The binder covered a mostly helical face of the Hpt domain-containing protein from Paeniglutamicibacter, where a stretch of hydrophobic side chains ran between polar and charged edges. The starting design was a 68-residue minibinder of three helices, which met this face with its first two helices and the loop between them. All structures and outcomes here were computed, and none was tested by experiment.

Target sequence: MHTPPTAPLMGLTDTMAGVAREDSPMPTLPSPNGQPLVDFAVLRELEQQVDDPSIVVGFVHDFVDLWESRYERLAQALDPLDPDTALDALISIRTAAAMAGAVRLAGDARELGEAVKRGDEAEAVDLLPGLEVCGRQTLLELQERYPKPKEQG

Starting design: DASKDFDRLFGILNKMVDKNQMNKDFAKNLLVLTREYREFIKSSGGPESDFTEEDLEDLAKKLEKKLQ

In silico complex, binder last:
Amino acid sequence: MHTPPTAPLMGLTDTMAGVAREDSPMPTLPSPNGQPLVDFAVLRELEQQVDDPSIVVGFVHDFVDLWESRYERLAQALDPLDPDTALDALISIRTAAAMAGAVRLAGDARELGEAVKRGDEAEAVDLLPGLEVCGRQTLLELQERYPKPKEQG
Amino acid sequence: DASKDFDRLFGILNKMVDKNQMNKDFAKNLLVLTREYREFIKSSGGPESDFTEEDLEDLAKKLEKKLQ
């Protein structure tokens, strides 16, 4: 696929498919099952686990800086479906999300990965817009809530 | 560039997991992911990673200890 494909319809213009931001805050919900968008206790624990908390600060900055690349690699691997590349991209997203406490993003990425494992390309493509929205919301939350170095005293 | 993305994350994980106690839910999630990646590398026949299957197994064992 070296030709720039007719921009895969990746749903770039399909913004209303339940991923609309303003009227559908549901994806981020501190829902009854208690899943916030980001559980900042996770990052706080990581800071306490390392000798140099700046490692965690750097990780969060990289999370923000690399999201677009992570998403684009995944999206390109779904059109046409390249299962190995898609799963690799998804494992990277899931691992970064788990480390950041981004519980919703990790769950979305796991669900999409299960579709890829089943070879269900249509389902994987259908799930992609929700994952993209969740990832951008995660970025904003991290940028708003975790930009500062954590001090202990 | 995301091409070495998992390697970057893995390096951070190795630094974190060697030190202290870790939240068990966090360790469980990372253990699942580490094992999935190792199985993925085994099945695909060739890693894009700078980390070996042995490195991933070592991380998995360290994470297993956090769960005990």

Each candidate was made from the template, the best design up to that point, and compared with it.

With A2D and A60I, predicted affinity for the target fell. Ala2, at the start of the binder's first helix, had only grazed the target's Arg73, and Ala60 in the third helix had no lasting contact. An aspartate near arginine might seem a natural match, but the candidate could not be placed reliably, and neither change could be singled out.

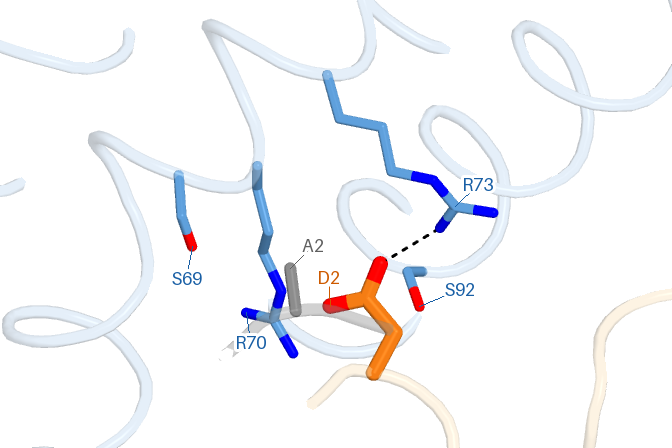
A2D near the target's Arg70 and Arg73, with the old side chain in gray, the new one in orange and target residues in blue. Here and below, any dashes link polar atoms that lie close in one sampled model; the description keeps to bonds found in a majority of the models.

The candidate carrying F6Q and E48D was predicted to bind more tightly than the template. In the binder's first helix, Phe6 had rested against the target's Ile91 and Thr95, whereas Gln6 lay against Ser92 and hydrogen-bonded to it. Elsewhere, the binder's Arg8 gained a salt bridge to the target's Asp62, while its Leu13 lost touch with Met99 and its Phe40 with Leu87. Loop position 48 stayed off the interface, so a polar partner for Ser92 was the likelier explanation, though it was not tested alone. Both changes entered the template.

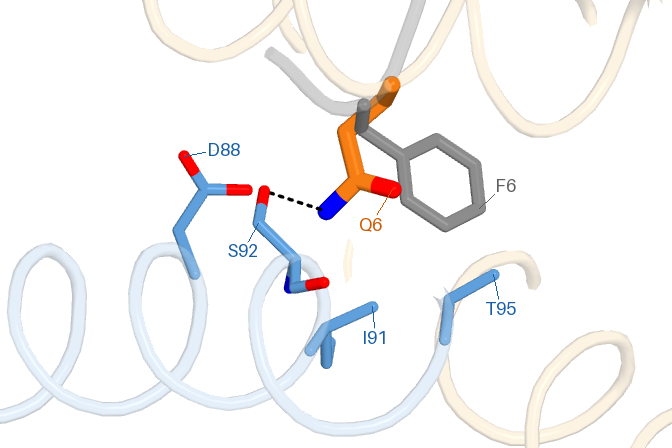
F6Q beside the target's Asp88, Ile91, Ser92 and Thr95.

K19Y with N23Y produced much looser predicted binding. The binder's Lys19, at the end of the first helix, had formed a salt bridge with the target's Asp51, and Asn23 in the loop had made a backbone hydrogen bond to the target's Glu45. Losing a charge and adding bulky rings may have suited this polar edge poorly, but no dependable binding arrangement emerged to show it.

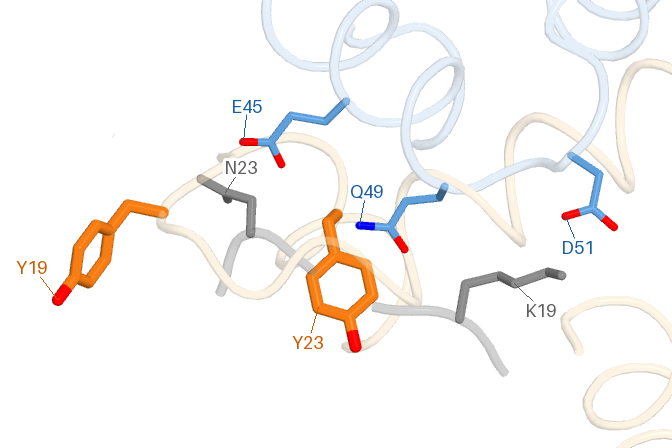
K19Y and N23Y laid onto the earlier design's pose, with the target's Glu45, Gln49 and Asp51.

A2Y was roughly neutral for predicted affinity. The binder's Ala2 had touched the target's Arg73, and the larger tyrosine also reached Arg70 and Ala89. Extra contact at this tip of the helix apparently added little, and alanine stayed.

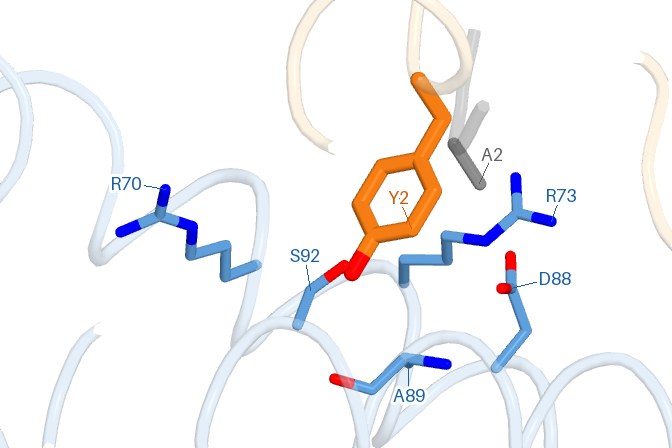
A2Y among the target's Arg70, Arg73 and Ala89.

Predicted binding after I12F was much stronger. Ile12, in the binder's first helix, had sat against the target's Phe59 and Met99. Phenylalanine kept both and extended to Leu46 and Ile55, which suggested that the ring filled a hydrophobic hollow more completely. Hydrogen bonds also appeared from the binder's Gln6 to the target's Asp88, and from its Asn23 to Glu45. This candidate became the template.

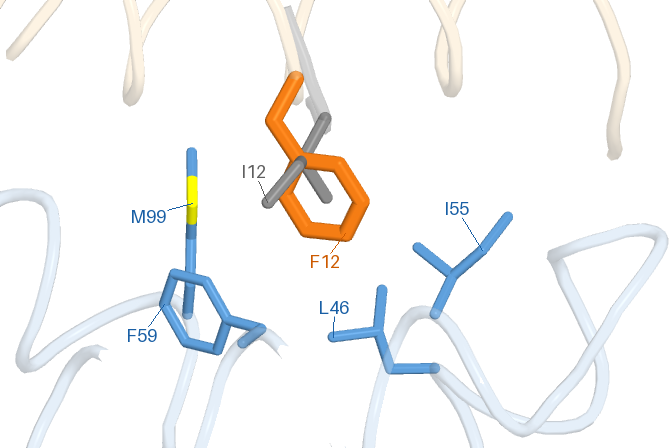
I12F surrounded by the target's Leu46, Ile55, Phe59 and Met99.

L9P with L33I was expected to lower affinity sharply. The binder's Leu9 had nestled against the target's Ser92, Thr95 and Ala96, and Leu33 in the second helix against Arg94 and Thr95. The candidate found no convincing position on the target. Proline lacks the backbone hydrogen that a helix needs, so a disrupted first helix was the more plausible cause.

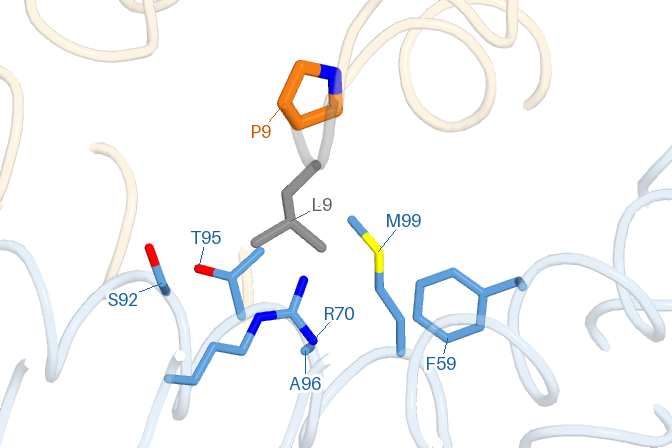
L9P laid onto the earlier design's pose, near the target's Ser92, Thr95 and Ala96.

With Q6T and R8K, both in the first helix, predicted affinity stayed about level. The binder's Gln6 had hydrogen-bonded to the target's Ser92 and to both the side chain and backbone of Asp88, while threonine kept only the bond to the Asp88 side chain. Lys8 did not maintain the arginine's salt bridge to the target's Asp62. Either those lost contacts mattered little or the changes offset each other, and neither was kept.

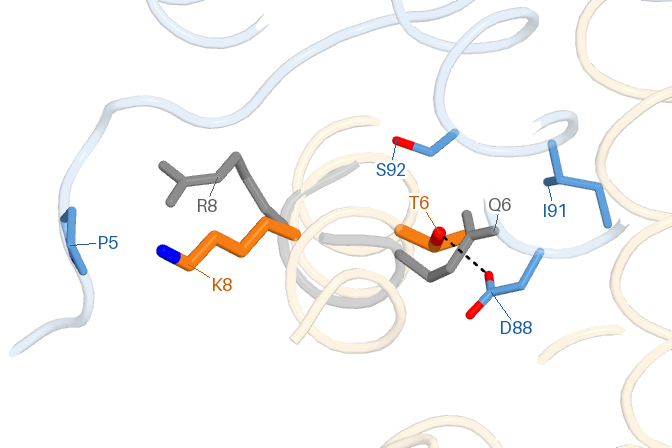
Q6T and R8K, with the old binder laid onto the new pose, near the target's Asp88, Ile91 and Ser92.

The candidate with N23R and E36D was predicted to bind far less tightly than the template. The binder's Arg23 still lay against the target's Glu45, but exchanged the asparagine's hydrogen bond for a salt bridge to Asp39. In the second helix, Asp36 kept the glutamate's salt bridges to the target's Arg94 and Lys117, while the binder's Leu30 lost contact with Met99. The preserved bridges pointed suspicion at position 23, although aspartate also favors a helix less than glutamate does.

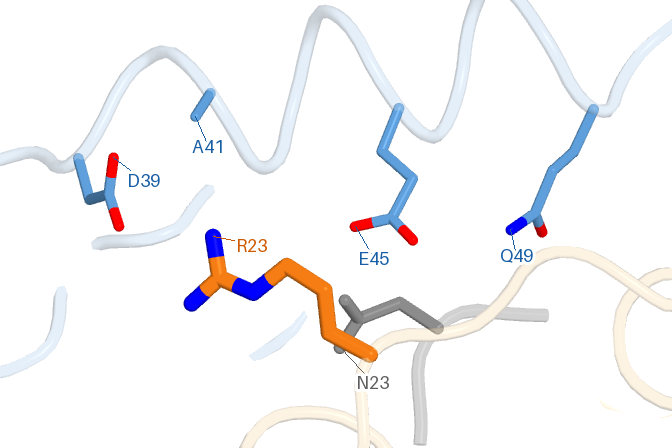
N23R with the target's Asp39, Glu45 and Gln49.

R8Q with N23H gave much looser binding in the model. The binder's Gln8 lost the salt bridge to the target's Asp62, and His23 merely brushed Glu45 and Gln49 in place of the hydrogen bond to Glu45. Since the bridge had also vanished in the neutral candidate with R8K, the loop change was the stronger suspect.

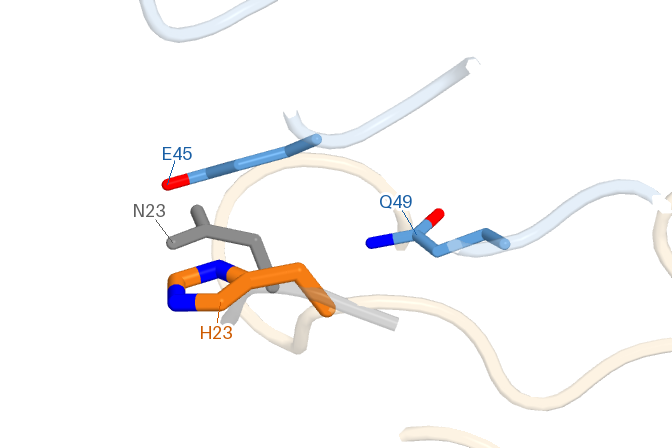
N23H beside the target's Glu45 and Gln49.

R8N with E54K was strongly affinity-reducing in the prediction. Asparagine removed the charge with which the binder's Arg8 had paired with the target's Asp62, and Glu54 in the third helix had made no regular target contact. The candidate's placement was too uncertain for contacts to explain the loss.

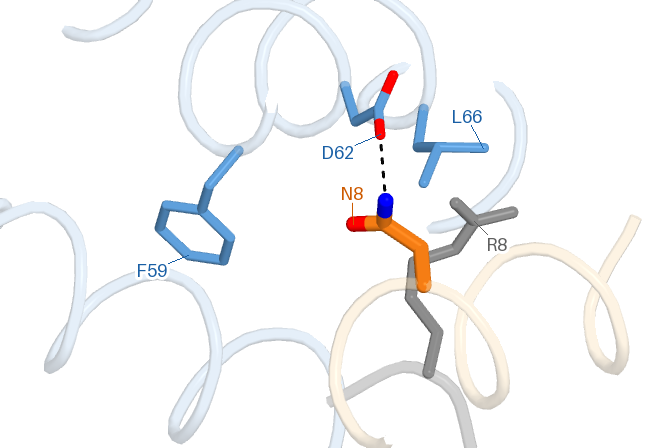
R8N near the target's Phe59, Asp62 and Leu66.

Modelled binding after N20L and N23R, both in the binder's loop, was much weaker. Asn20 had lain against the target's Gln49 and hydrogen-bonded to its backbone, whereas leucine touched Leu46 and Gln49 without that bond. Arg23 again paired with the target's Asp39, this time leaving Glu45 altogether. The new contacts seemed a poor exchange for the hydrogen bonds of the short amides.

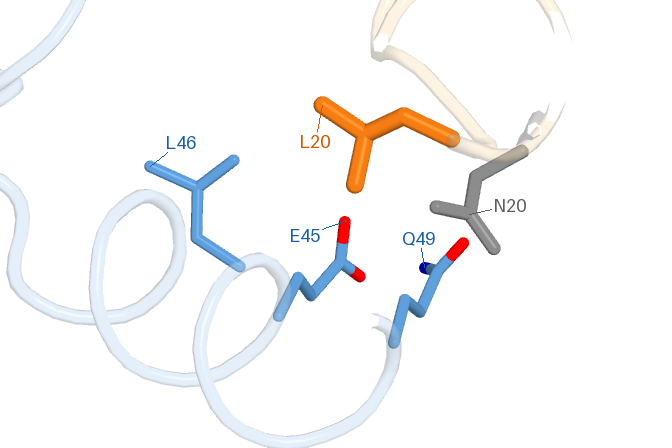
N20L, with the old binder laid onto the new pose, beside the target's Glu45, Leu46 and Gln49.

N23S was expected to lower affinity. Serine made only glancing contact with the target's Glu45 and Gln49, and the binder's Asn20 no longer rested against Gln49. This change isolated position 23. With serine apparently too short and the larger replacements all in poorer candidates, asparagine seemed to have the reach and geometry to bond with Glu45.

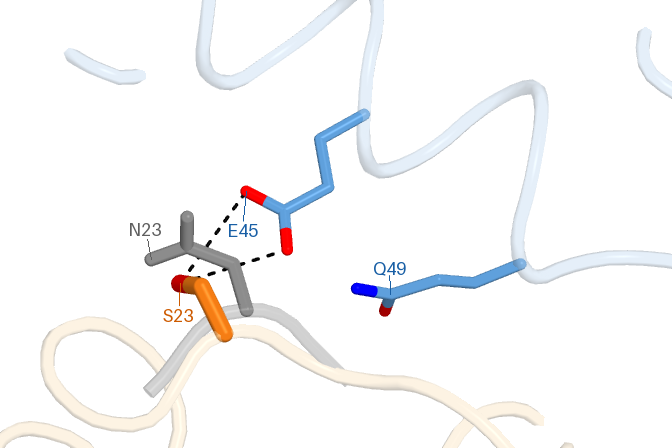
N23S facing the target's Glu45 and Gln49.

With L9Y, predicted affinity dropped steeply. Tyrosine kept the leucine's contacts with the target's Thr95 and Ala96, left Ser92, and reached Phe59 and Met99. Meanwhile, the binder's Gln6 lost its hydrogen bonds to the target's Asp88, and its Ala2 came away from Arg73. The ring was probably too bulky here and disturbed the seating of the first helix.

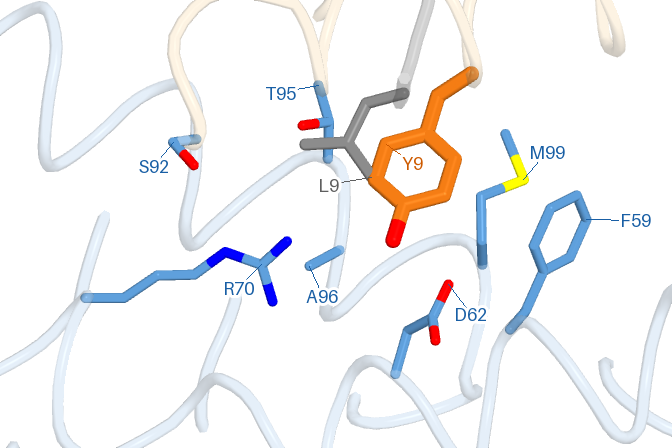
L9Y among the target's Phe59, Ser92, Thr95, Ala96 and Met99.

The candidate bearing A2N and E36A was predicted to bind much less tightly than the template, and its position on the target was unresolved. The binder's Ala2 had touched the target's Arg73, and Glu36 had formed salt bridges with Arg94 and Lys117. Alanine cannot make those bridges, a plausible cause, though the earlier candidate with a polar Asp2 had also lacked a reliable placement.

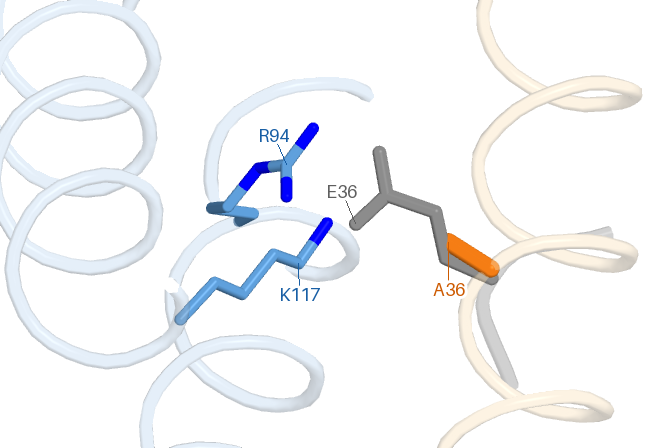
E36A laid onto the earlier design's pose, opposite the target's Arg94 and Lys117.

M22Q produced far looser predicted binding. Both side chains at this loop position hardly met the target's Gln49, so direct contact did not explain the result. The binder shifted, bringing its Leu9 against the target's Arg70 and breaking the bridge from its Arg8 to Asp62. Methionine may have been supporting the binder's own shape.

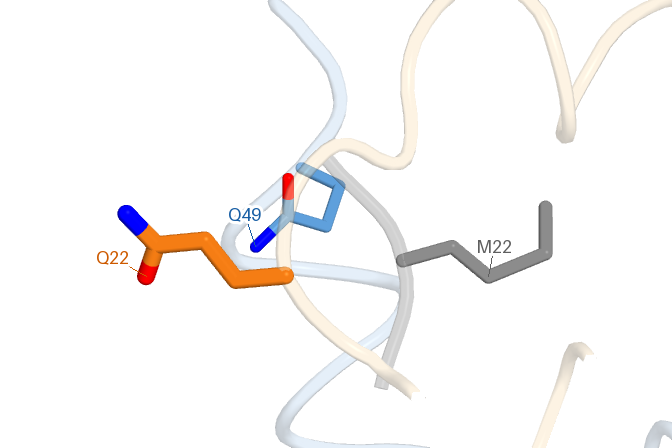
M22Q, with the old binder laid onto the new pose, near the target's Gln49.

K19E with L33V was affinity-reducing by prediction. Reversing the charge at binder position 19 removed the salt bridge to the target's Asp51, while Val33 kept the leucine's contacts with Arg94 and Thr95. The binder's Leu9 gained contact with Arg70 and its Leu30 with Ala98, but its Arg8 lost Asp62. An acid near the target's aspartate was a reasonable suspect, though the smaller valine could also have contributed.

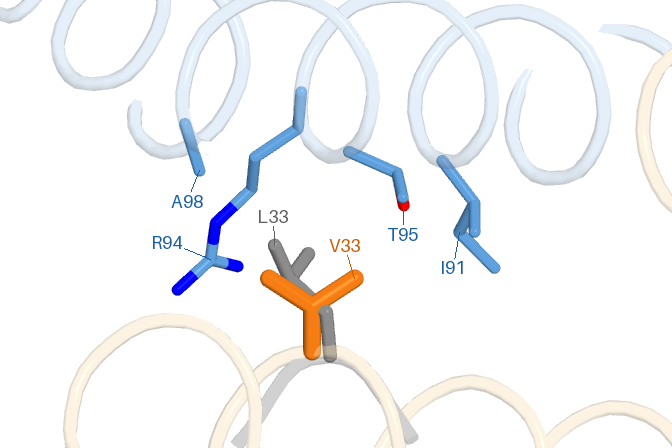
L33V against the target's Ile91, Arg94, Thr95 and Ala98.

Predicted binding after Q6T and L33I was stronger. The binder's Thr6 hydrogen-bonded to the target's Asp88 and Ser92, giving up the glutamine's bond to the Asp88 backbone. Ile33 met the target's Arg94 and Thr95 as leucine had, and the binder's Asn20 gained contact with Val50. Threonine had missed Ser92 when paired with R8K, so a better fit here was possible, but the credit could not be divided. The result also supported proline as the cause of the earlier loss with L9P and L33I. Both Q6T and L33I joined the template.

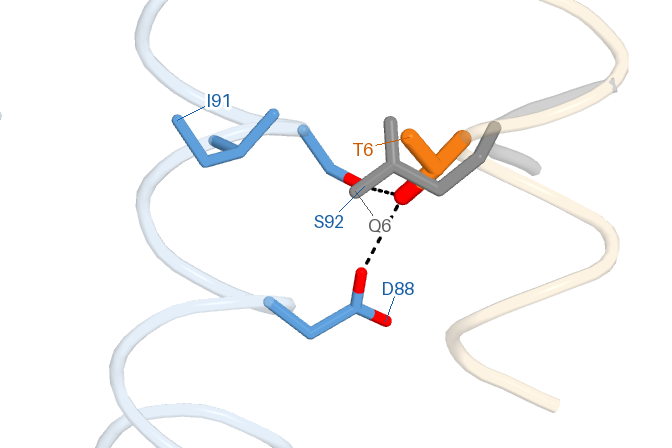
Q6T beside the target's Asp88, Ile91 and Ser92.

F26T was expected to leave affinity about intact. Phe26, in the binder's second helix, had covered the target's Val42, Leu46 and Met99, whereas threonine only skimmed Val42 and Ala98. The binder's Leu30 picked up the target's Thr95, and its Ile33 moved from Thr95 to Ile91. That rearrangement may have made up for the missing ring. The template kept phenylalanine.

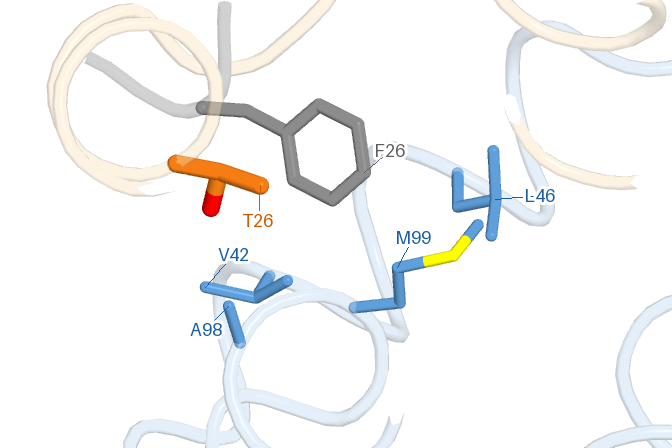
F26T near the target's Val42, Leu46, Ala98 and Met99.

With K4P and L30H, predicted affinity decreased. Binder position 4 stayed clear of the target, while His30 in the second helix kept the leucine's contact with Met99 and added Ala98. The binder's Phe40 gained the target's Ile91, but its Ala2 lost Arg73 and its Asn20 lost Val50. Proline may have altered the start of the first helix, or polar histidine may have suited the hydrophobic patch less well.

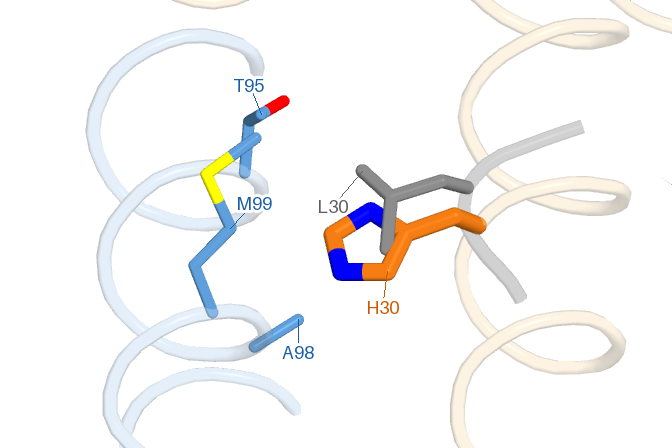
L30H against the target's Thr95, Ala98 and Met99.

The best design overall carried F6T, I12F, L33I and E48D. It was predicted to bind far better than the starting design, and its interface was modelled with confidence.

Final design: DASKDTDRLFGFLNKMVDKNQMNKDFAKNLLVITREYREFIKSSGGPDSDFTEEDLEDLAKKLEKKLQ

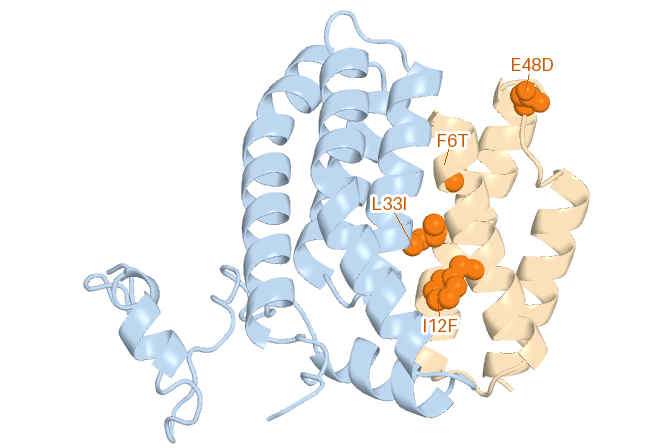
The whole final complex, with the target in pale blue, the binder in pale orange and the side chains that differ from the start as orange spheres.

The predictions favored a hydrophobic center with side chains sized to each site. The clearest gain came from phenylalanine at binder position 12, against the target's Ile55, Phe59 and Met99, while position 9 did best as leucine over Ser92, Thr95 and Ala96. The binder's Phe10, Met16, Leu30, Ile33, Tyr37 and Phe40 extended this cover, although most were never varied. Added contact at position 2 brought no clear benefit, and the ring at position 26 appeared replaceable.

At the edges, the predictions favored polar partners: threonine at binder position 6 for the target's Asp88 and Ser92, asparagine at 23 for Glu45, and, less certainly, asparagine at 20 near Gln49 and Asp51 and an acid at 36 for Arg94 and Lys117. The binder's Asp5 paired with the target's Arg70 but went untested. Its Arg8 ended near that same arginine, and its Glu36 near the target's Glu114, leaving like charges that might repay attention.

The predictions argued against tyrosine at binder position 9 and against replacing Asn23 or Met22, even though the methionine scarcely met the target. On the weaker evidence of paired changes, they also favored keeping Lys19, retaining a positive charge at position 8 and keeping proline out of the first helix.